Mutating a minibinder against an Actinoplanes Ig-fold protein

The target is the exo-beta-D-glucosaminidase Ig-fold domain-containing protein from Actinoplanes consettensis.

Target sequence: MPRTRLTVSFDASSVATVTNRGSVVAPLVRLALRDGKGNRVLPATYDDNYFWLLPDESRKVAFTWPKRLGRPRGLTVTAEAYNS

Starting binder sequence: GRKYVDFFPEEFSFPNLSPVSFEPYANEPEVIALKRVLLKMQAAMNLKSRKEARKELDKISKERKKILERAMKKYGLSADQLIAIALKLLAAQ

Co-folded model of the target and the binder:
Amino acid sequence: MPRTRLTVSFDASSVATVTNRGSVVAPLVRLALRDGKGNRVLPATYDDNYFWLLPDESRKVAFTWPKRLGRPRGLTVTAEAYNS
Amino acid sequence: GRKYVDFFPEEFSFPNLSPVSFEPYANEPEVIALKRVLLKMQAAMNLKSRKEARKELDKISKERKKILERAMKKYGLSADQLIAIALKLLAAQ
């Protein structure tokens, strides 16, 4: 299966935007919310995961985590697809 | 709407699927349905137009979300584990 490339942005409103930058489909796009050390933020809740992105498509996914954590420094979202 | 929840610290990637065994779940209705959904999504890539493929993927996406939510609650598994089970089951055919 040909490989693709994803890009991800994550903003102050806690919405990630993932985009398929390749010329082939991105199957089973998996997102994960991570802290500044790269560890997953647990527990975390997502609007969607394991979706498919056609070439040049984007998807917005909202994340939530326990309010007692505040907003940890260095929050990021990682994305991978079956073929990325 | 339907929600995905991360609560396992174990890392998952497509080269290194979750170590969860698929065999105990191979005949479970939700797992069979999830496998079918993955096959439908793969088949949608054979449609001749981008517009047709997106329309079909949107229909299947509702089914995927419902099945995953139900299976996570029923089996106490994460979405990562369930996708790994379905992929392993497909590979075993």
């Amino acid at each position: 299966m040909p490989r693709t490339r994803l890009t991800v942005s994550f903003d102050a409103s806690s919405v990630a935007t993932v985009t398929n930058r390749g010329s082939v489909v991105a199957p089973l796009v998996r997102l994960a919310l991570r802290d500044g050390k790269g560890n997953r933020v647990l527990p975390a809740t997502y609007d969607d995961n394991y979706f498919w992105l056609l070439p040049d498509e984007s998807r917005k996914v909202a994340f939530t985590w326990p309010k007692r954590l505040g907003r940890p420094r260095g929050l990021t979202v990682t994305a991978e697809a079956y073929n990325s | 709407g339907r929600k995905y929840v991360d609560f396992f610290p174990e890392e998952f990637s497509f080269p290194n699927l979750s170590p969860v065994s698929f065999e105990p779940y191979a005949n479970e209705p939700e797992v069979i349905a999830l496998k079918r959904v993955l096959l439908k999504m793969q088949a949608a890539m054979n449609l001749k137009s981008r517009k047709e493929a997106r329309k079909e993927l949107d229909k299947i996406s509702k089914e995927r979300k419902k099945i995953l939510e139900r299976a996570m609650k029923k089996y106490g598994l994460s979405a990562d584990q369930l996708i790994a089970i379905a992929l392993k089951l497909l590979a075993a055919q």

All structures and binding effects here are model predictions, and experiments might show otherwise.

In the starting binder, Arg64 forms a salt bridge with the target's Asp48 and contacts its Tyr50 and Phe51, while Ile83 also rests on Tyr50. What do the mutations R64H and I83F do?

They give a predicted loss, so the starting design remains the running best. His64 contacts target Tyr50 and Trp52, and Phe83 reaches Leu28, but the salt bridge and Phe51 contact disappear. Histidine may be too short to replace arginine, though either mutation could be responsible.

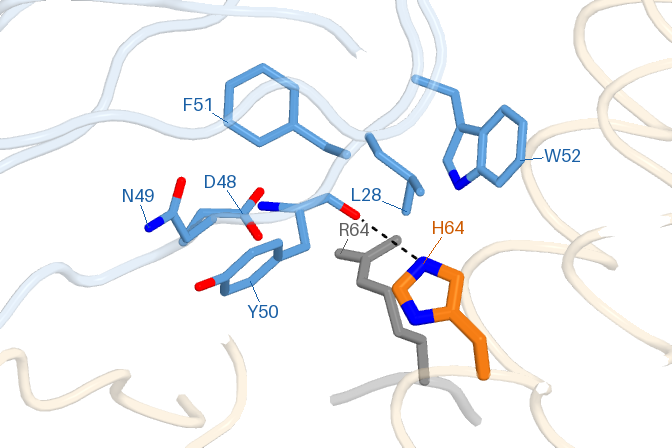
R64H near target Asp48, Tyr50 and Trp52, with the old side chain gray, the new one orange and target residues blue. In every panel, a dashed line is a polar contact in that particular model; the description keeps to bonds found in a majority of the models.

Binder Phe7 only grazes the target's Leu42, and binder Gln42 scarcely reaches its Trp52. How does a variant with F7T and Q42F fare?

It is a better predicted binder and becomes the running best. Thr7 stays peripheral, whereas Phe42, on the first helix, nestles against target Met1, Pro27, Leu28, Trp52 and Tyr82. Covering this hydrophobic patch with a nonpolar ring is a plausible reason, although neither mutation is tested alone.

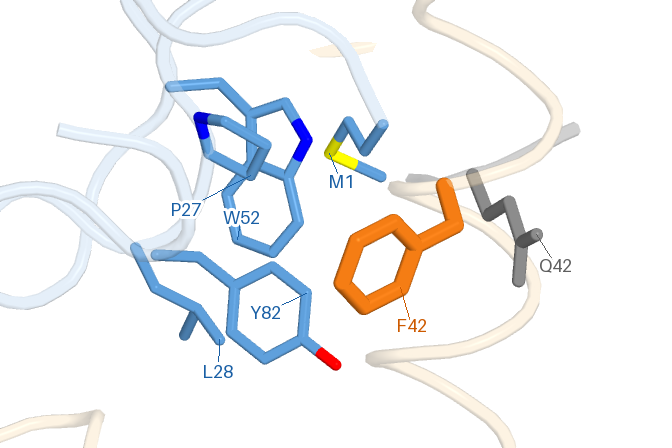
Q42F with target Met1, Pro27, Leu28, Trp52 and Tyr82.

What follows from L38D and R64N, given that Leu38 lies against target Trp52, while Arg64 pairs with target Asp48 and hydrogen-bonds to the backbone of Asn49 and Tyr50?

The result is a large predicted loss, and both are dropped. Each new residue makes only glancing contact. Aspartate probably suits the hydrophobic surroundings poorly, and asparagine lacks arginine's reach and charge.

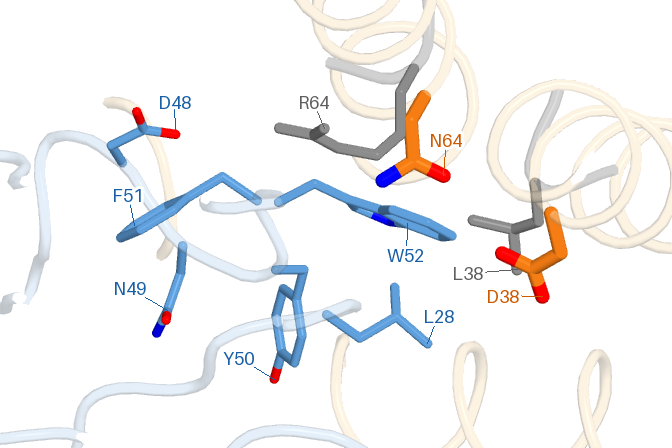
R64N and L38D with target Leu28, Asp48, Tyr50 and Trp52.

Binder Leu38 touches target Trp52, and binder Phe42 covers the patch around it. What happens when both become tyrosine, through L38Y and F42Y?

The pair is predicted to be severely damaging and is not kept. Tyr38 contacts target Leu28 and Trp52, but Tyr42 withdraws from the patch and merely brushes Trp52. Its hydroxyl may be hard to bury, or the larger residue at position 38 may crowd it out.

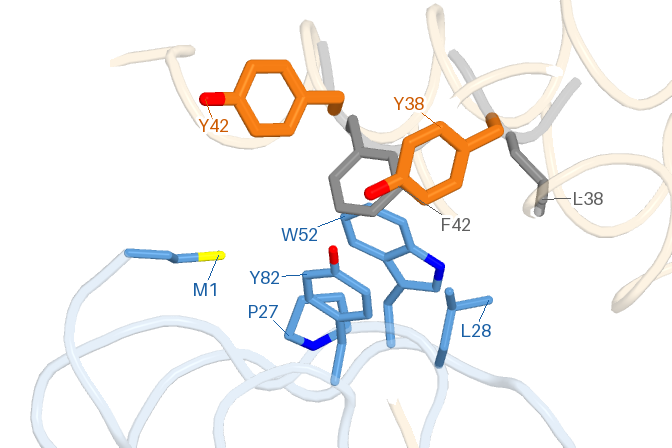
F42Y and L38Y with target Pro27, Leu28, Trp52 and Tyr82.

In a binder loop, Glu11 forms salt bridges with target Arg34 and Arg40, and Phe14 sits against target Leu28, Tyr50, Glu80, Ala81 and Tyr82. What is the effect of E11Y with F14V?

They are predicted to be tolerated, with about the same binding, and the running best stays. Tyr11 trades the salt bridges for contact with target Arg30, while Val14 has no lasting contact. The contacts do not explain why so much can be given up.

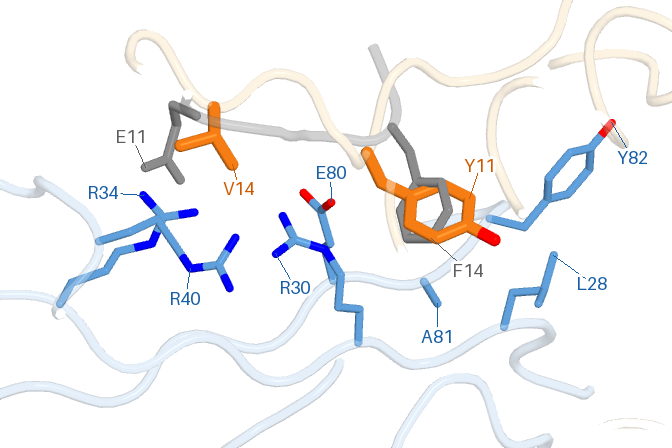
F14V and E11Y, with the old binder overlaid on the new pose, near target Arg30, Arg34, Glu80 and Tyr82.

Binder Phe8 hydrogen-bonds through its backbone to target Arg40, and binder Leu57 leans on target Trp52. How do F8R and L57E change the prediction?

This variant is a much poorer predicted binder and is set aside. Arg8 loses the backbone bond, and Glu57 still lies against Trp52. A carboxylate may be costly on that aromatic surface, as may a positive charge near Arg40.

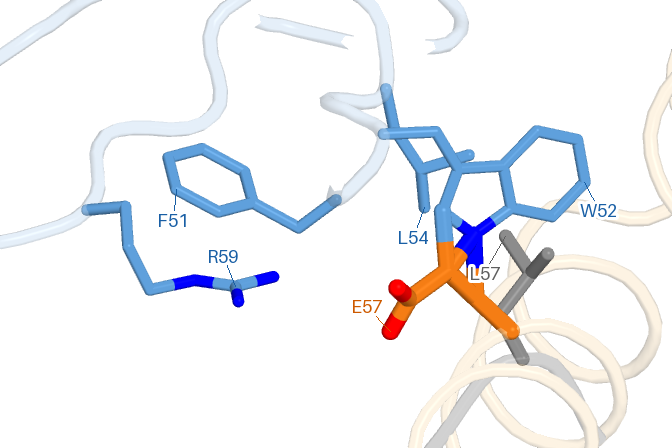
L57E with target Phe51, Trp52, Leu54 and Arg59.

Binder Thr7 skims target Leu42 and Pro43, while Arg64 holds target Asp48 and the neighbouring backbone. What comes of restoring phenylalanine with T7F, together with R64V?

A large predicted loss follows, leaving the running best unchanged. Phe7 is again marginal, and Val64 makes no sustained contact. Valine's short side chain cannot donate hydrogen bonds, so losing arginine is the likelier cause, consistent with the other variants at position 64.

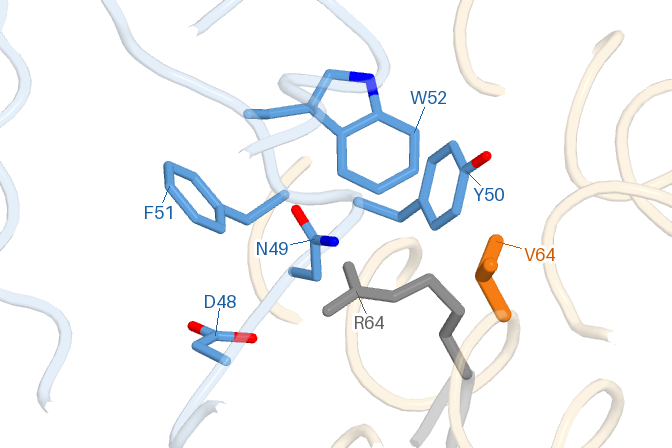
R64V with target Asp48, Asn49 and Tyr50.

Binder Phe14 spans target Leu28, Tyr50 and Glu80 through Tyr82, and Ala79, on the binder's third helix, touches Tyr50. Where do F14Y and A79L lead?

They bring a predicted gain, and both enter the running best. Tyr14 keeps the contacts with Glu80 through Tyr82 and hydrogen-bonds to the backbone of Leu28. Leu79 rests on Tyr50, as binder Phe12 now does. The added bond, fuller burial of Tyr50, or both may help. Binder Arg64 loses its salt bridge here, suggesting that this pairing is dispensable.

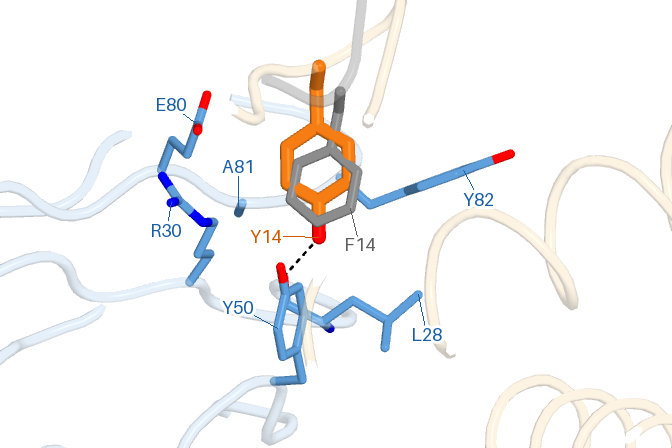
F14Y with target Leu28, Glu80, Ala81 and Tyr82.

Binder Glu11 pairs with target Arg34, while binder Arg50 touches target Leu54 and hydrogen-bonds to the backbone of Pro55. What if E11L and R50M make both nonpolar?

The combination is predicted to be damaging and is discarded. Leu11 drifts out of contact, and Met50 settles against target Val25 and Pro55. The new nonpolar contacts apparently do not repay the lost salt bridge and hydrogen bond.

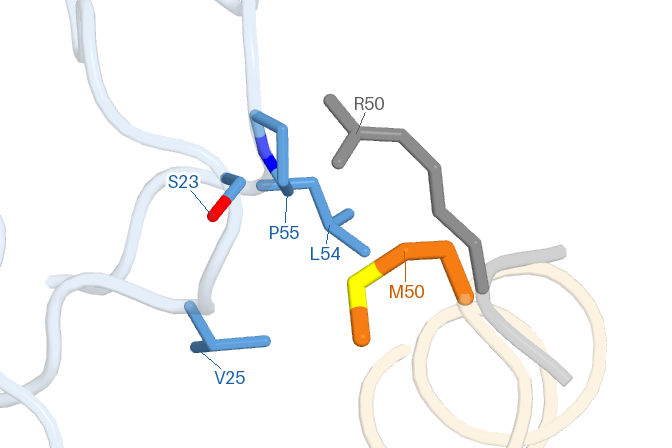
R50M, with the old binder overlaid on the new pose, near target Val25, Leu54 and Pro55.

Tyr4, in the binder's strand, pairs backbone to backbone with target Tyr46 and lays its ring against Tyr46 and Asp48. Binder Leu57 meets target Trp52. How do Y4A and L57N fare?

They make a poorer predicted binder, so neither is retained. Ala4 keeps the backbone bond but loses the ring's contacts. Asn57 still touches Trp52, yet binder Phe42, Met45 and Arg54 lose contacts with it. Looser packing at either site could account for the result.

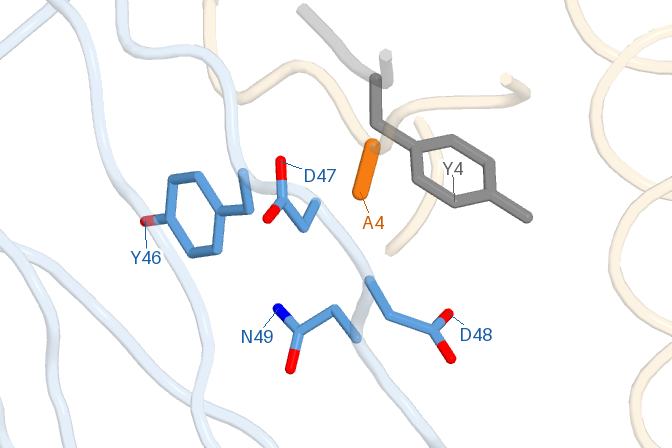
Y4A with target Tyr46, Asp47, Asp48 and Asn49.

What do F8Q and I83R do, when Phe8 offers its backbone to target Arg40 and Ile83 sits against target Tyr50?

The predicted loss is large, and the running best stands. Gln8 keeps the backbone bond and Arg83 still meets Tyr50, so the contacts explain little. Burying a charge beside Tyr50 is one possible cost, and binder Arg64 also loses its bond to target Asn49.

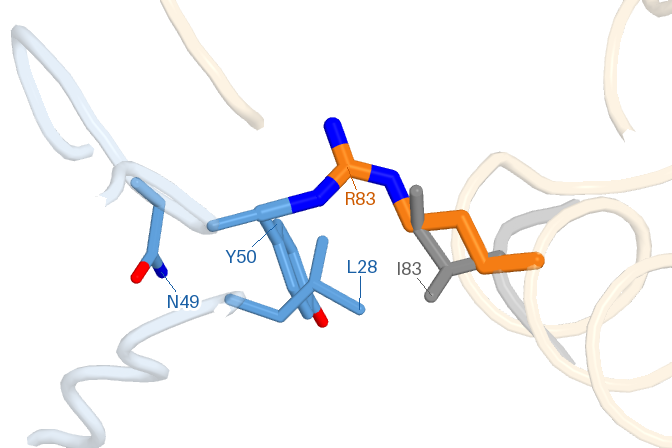
I83R with target Leu28, Asn49 and Tyr50.

Binder Tyr14 hydrogen-bonds to target Leu28 and Glu80 and lies along Ala81 and Tyr82, while binder Ile83 flanks target Tyr50. What results from Y14Q and I83Q?

Together they are predicted to be damaging and are left behind. Gln14 disengages, and binder Glu10 and Glu11 lose polar contacts, while Gln83 stays on Tyr50. The loop may loosen, but since the Val14 variant is tolerated without contact there, polarity at position 83 may matter as much.

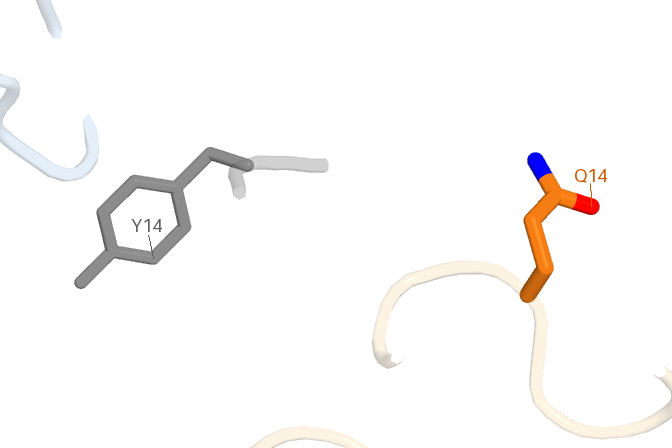
Y14Q, with the old binder overlaid on the new pose and no target residue near enough to draw.

Binder Phe42 occupies the hydrophobic patch by target Trp52, and binder Leu79 adjoins target Tyr50. How does the variant with F42H and L79F compare?

It is a poorer predicted binder and is not adopted. His42 makes only faint contact with target Met1 and Trp52, while Phe79 touches Asn49 as well as Tyr50. Like glutamine and tyrosine, histidine leaves the patch largely uncovered, which suggests a preference for a wholly nonpolar ring.

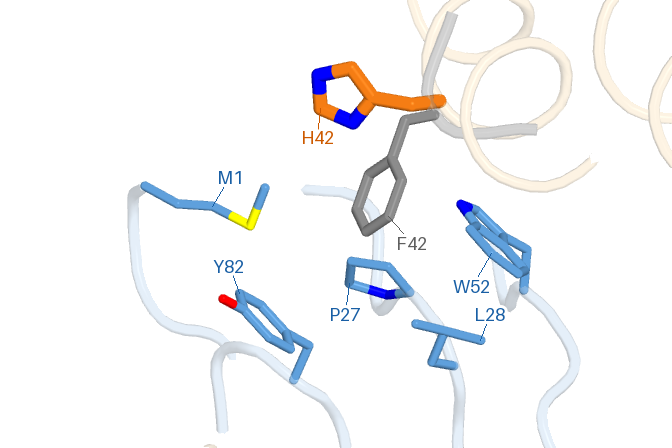
F42H with target Met1, Pro27, Leu28, Trp52 and Tyr82.

The backbone of binder Phe8 bonds to target Arg40, and binder Asp80 has a salt bridge to target Arg30 and a hydrogen bond to Tyr50. What happens with F8I and D80N?

There is a predicted loss, and the running best is unchanged. Asn80 keeps the hydrogen bond but, being neutral, cannot form the salt bridge. Ile8 gives up the bond to Arg40. Either weakened link to a target arginine could be the cause.

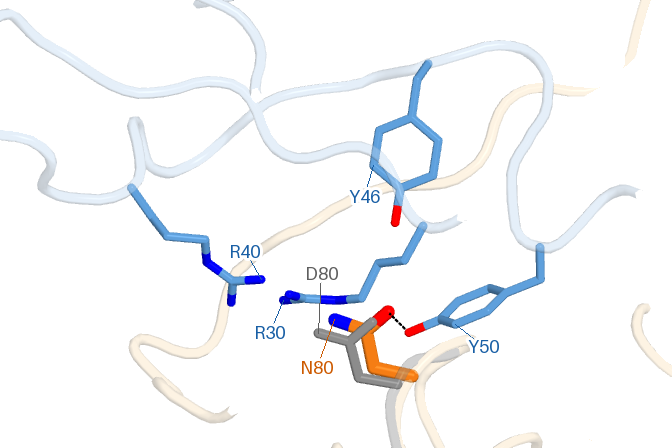
D80N with target Arg30, Arg40, Tyr46 and Tyr50.

Binder Asp6 forms a salt bridge with target Arg40, pairs with the backbone of Ala44 and touches Leu42 and Tyr46. Binder Asp58 hardly reaches target Arg59. What is predicted for D6M and D58Q?

They are predicted to be severely damaging, and neither is carried forward. Both new residues lack stable contacts, and the binder shifts, breaking the pairing of its Tyr4 with target Tyr46. This suggests that Asp6 helps hold the strand in place, although D58Q may contribute.

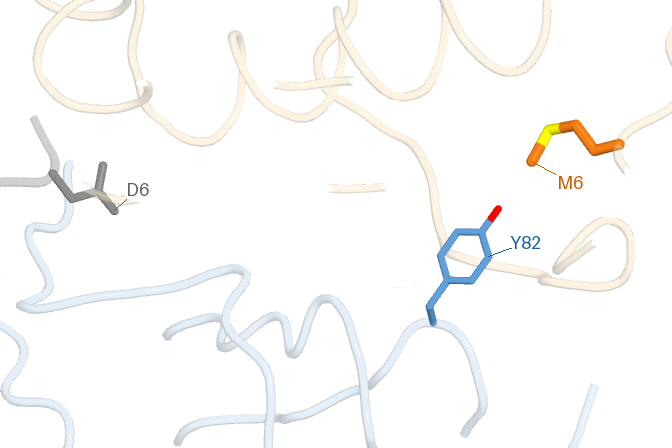
D6M, with the old binder overlaid on the new pose, and target Tyr82.

Binder Tyr4 lies along target Tyr46 and Asp48. Binder Arg54 bonds to the backbone of target Trp52 and pairs with Glu57, close to the like charge of Arg59. What do Y4R and R54G bring?

They bring a predicted loss and are dropped. The binder shifts, leaving Arg4 just brushing target Met1 and Gly54 just brushing Leu54. Losing the strand pairing and Arg54's bonds probably outweighs any relief of repulsion, and glycine may also weaken the helix.

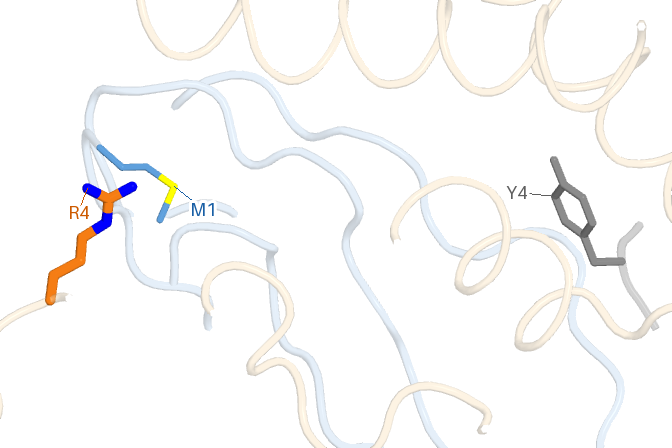
Y4R, with the old binder overlaid on the new pose, and target Met1.

The best design overall carries F7T, F14Y, Q42F and A79L. It is a far better predicted binder than the start, with a confidently modelled interface.

Final binder sequence: GRKYVDTFPEEFSYPNLSPVSFEPYANEPEVIALKRVLLKMFAAMNLKSRKEARKELDKISKERKKILERAMKKYGLSLDQLIAIALKLLAAQ

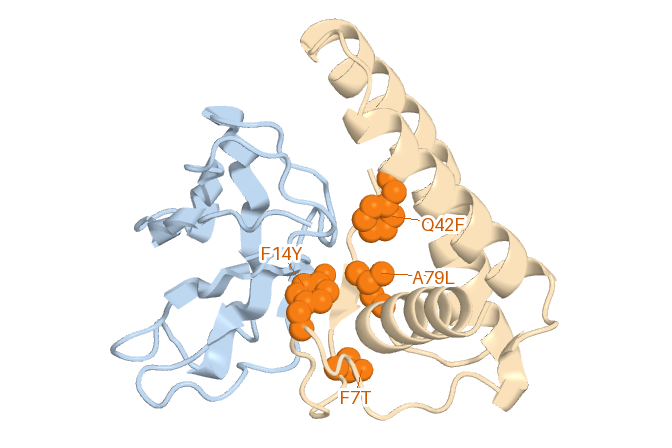
The final complex, with the target pale blue, the binder pale orange and side chains that differ from the start as orange spheres.

Because the mutations come in pairs, preferences at single positions are inferences. The predictions favor nonpolar cover for two aromatic sites on the target: binder Phe42, supported by Met41, Met45 and Leu57, around Trp52, and binder Phe12, Leu79 and Ile83 around Tyr50. They also favor a binder strand paired with target Ala44 and Tyr46, bearing an aromatic Tyr4 and an acidic Asp6 that meets target Arg40.

Around these sites, the favored binder has Asp80 facing target Arg30, long arginines at positions 50, 54 and 64 reaching the target's backbone, and tyrosine at the seemingly more forgiving position 14. The predictions argue against charged or polar replacements at binder positions 38, 42, 57 and 83, shorter side chains at 64, and removing the acids at 6 and 80.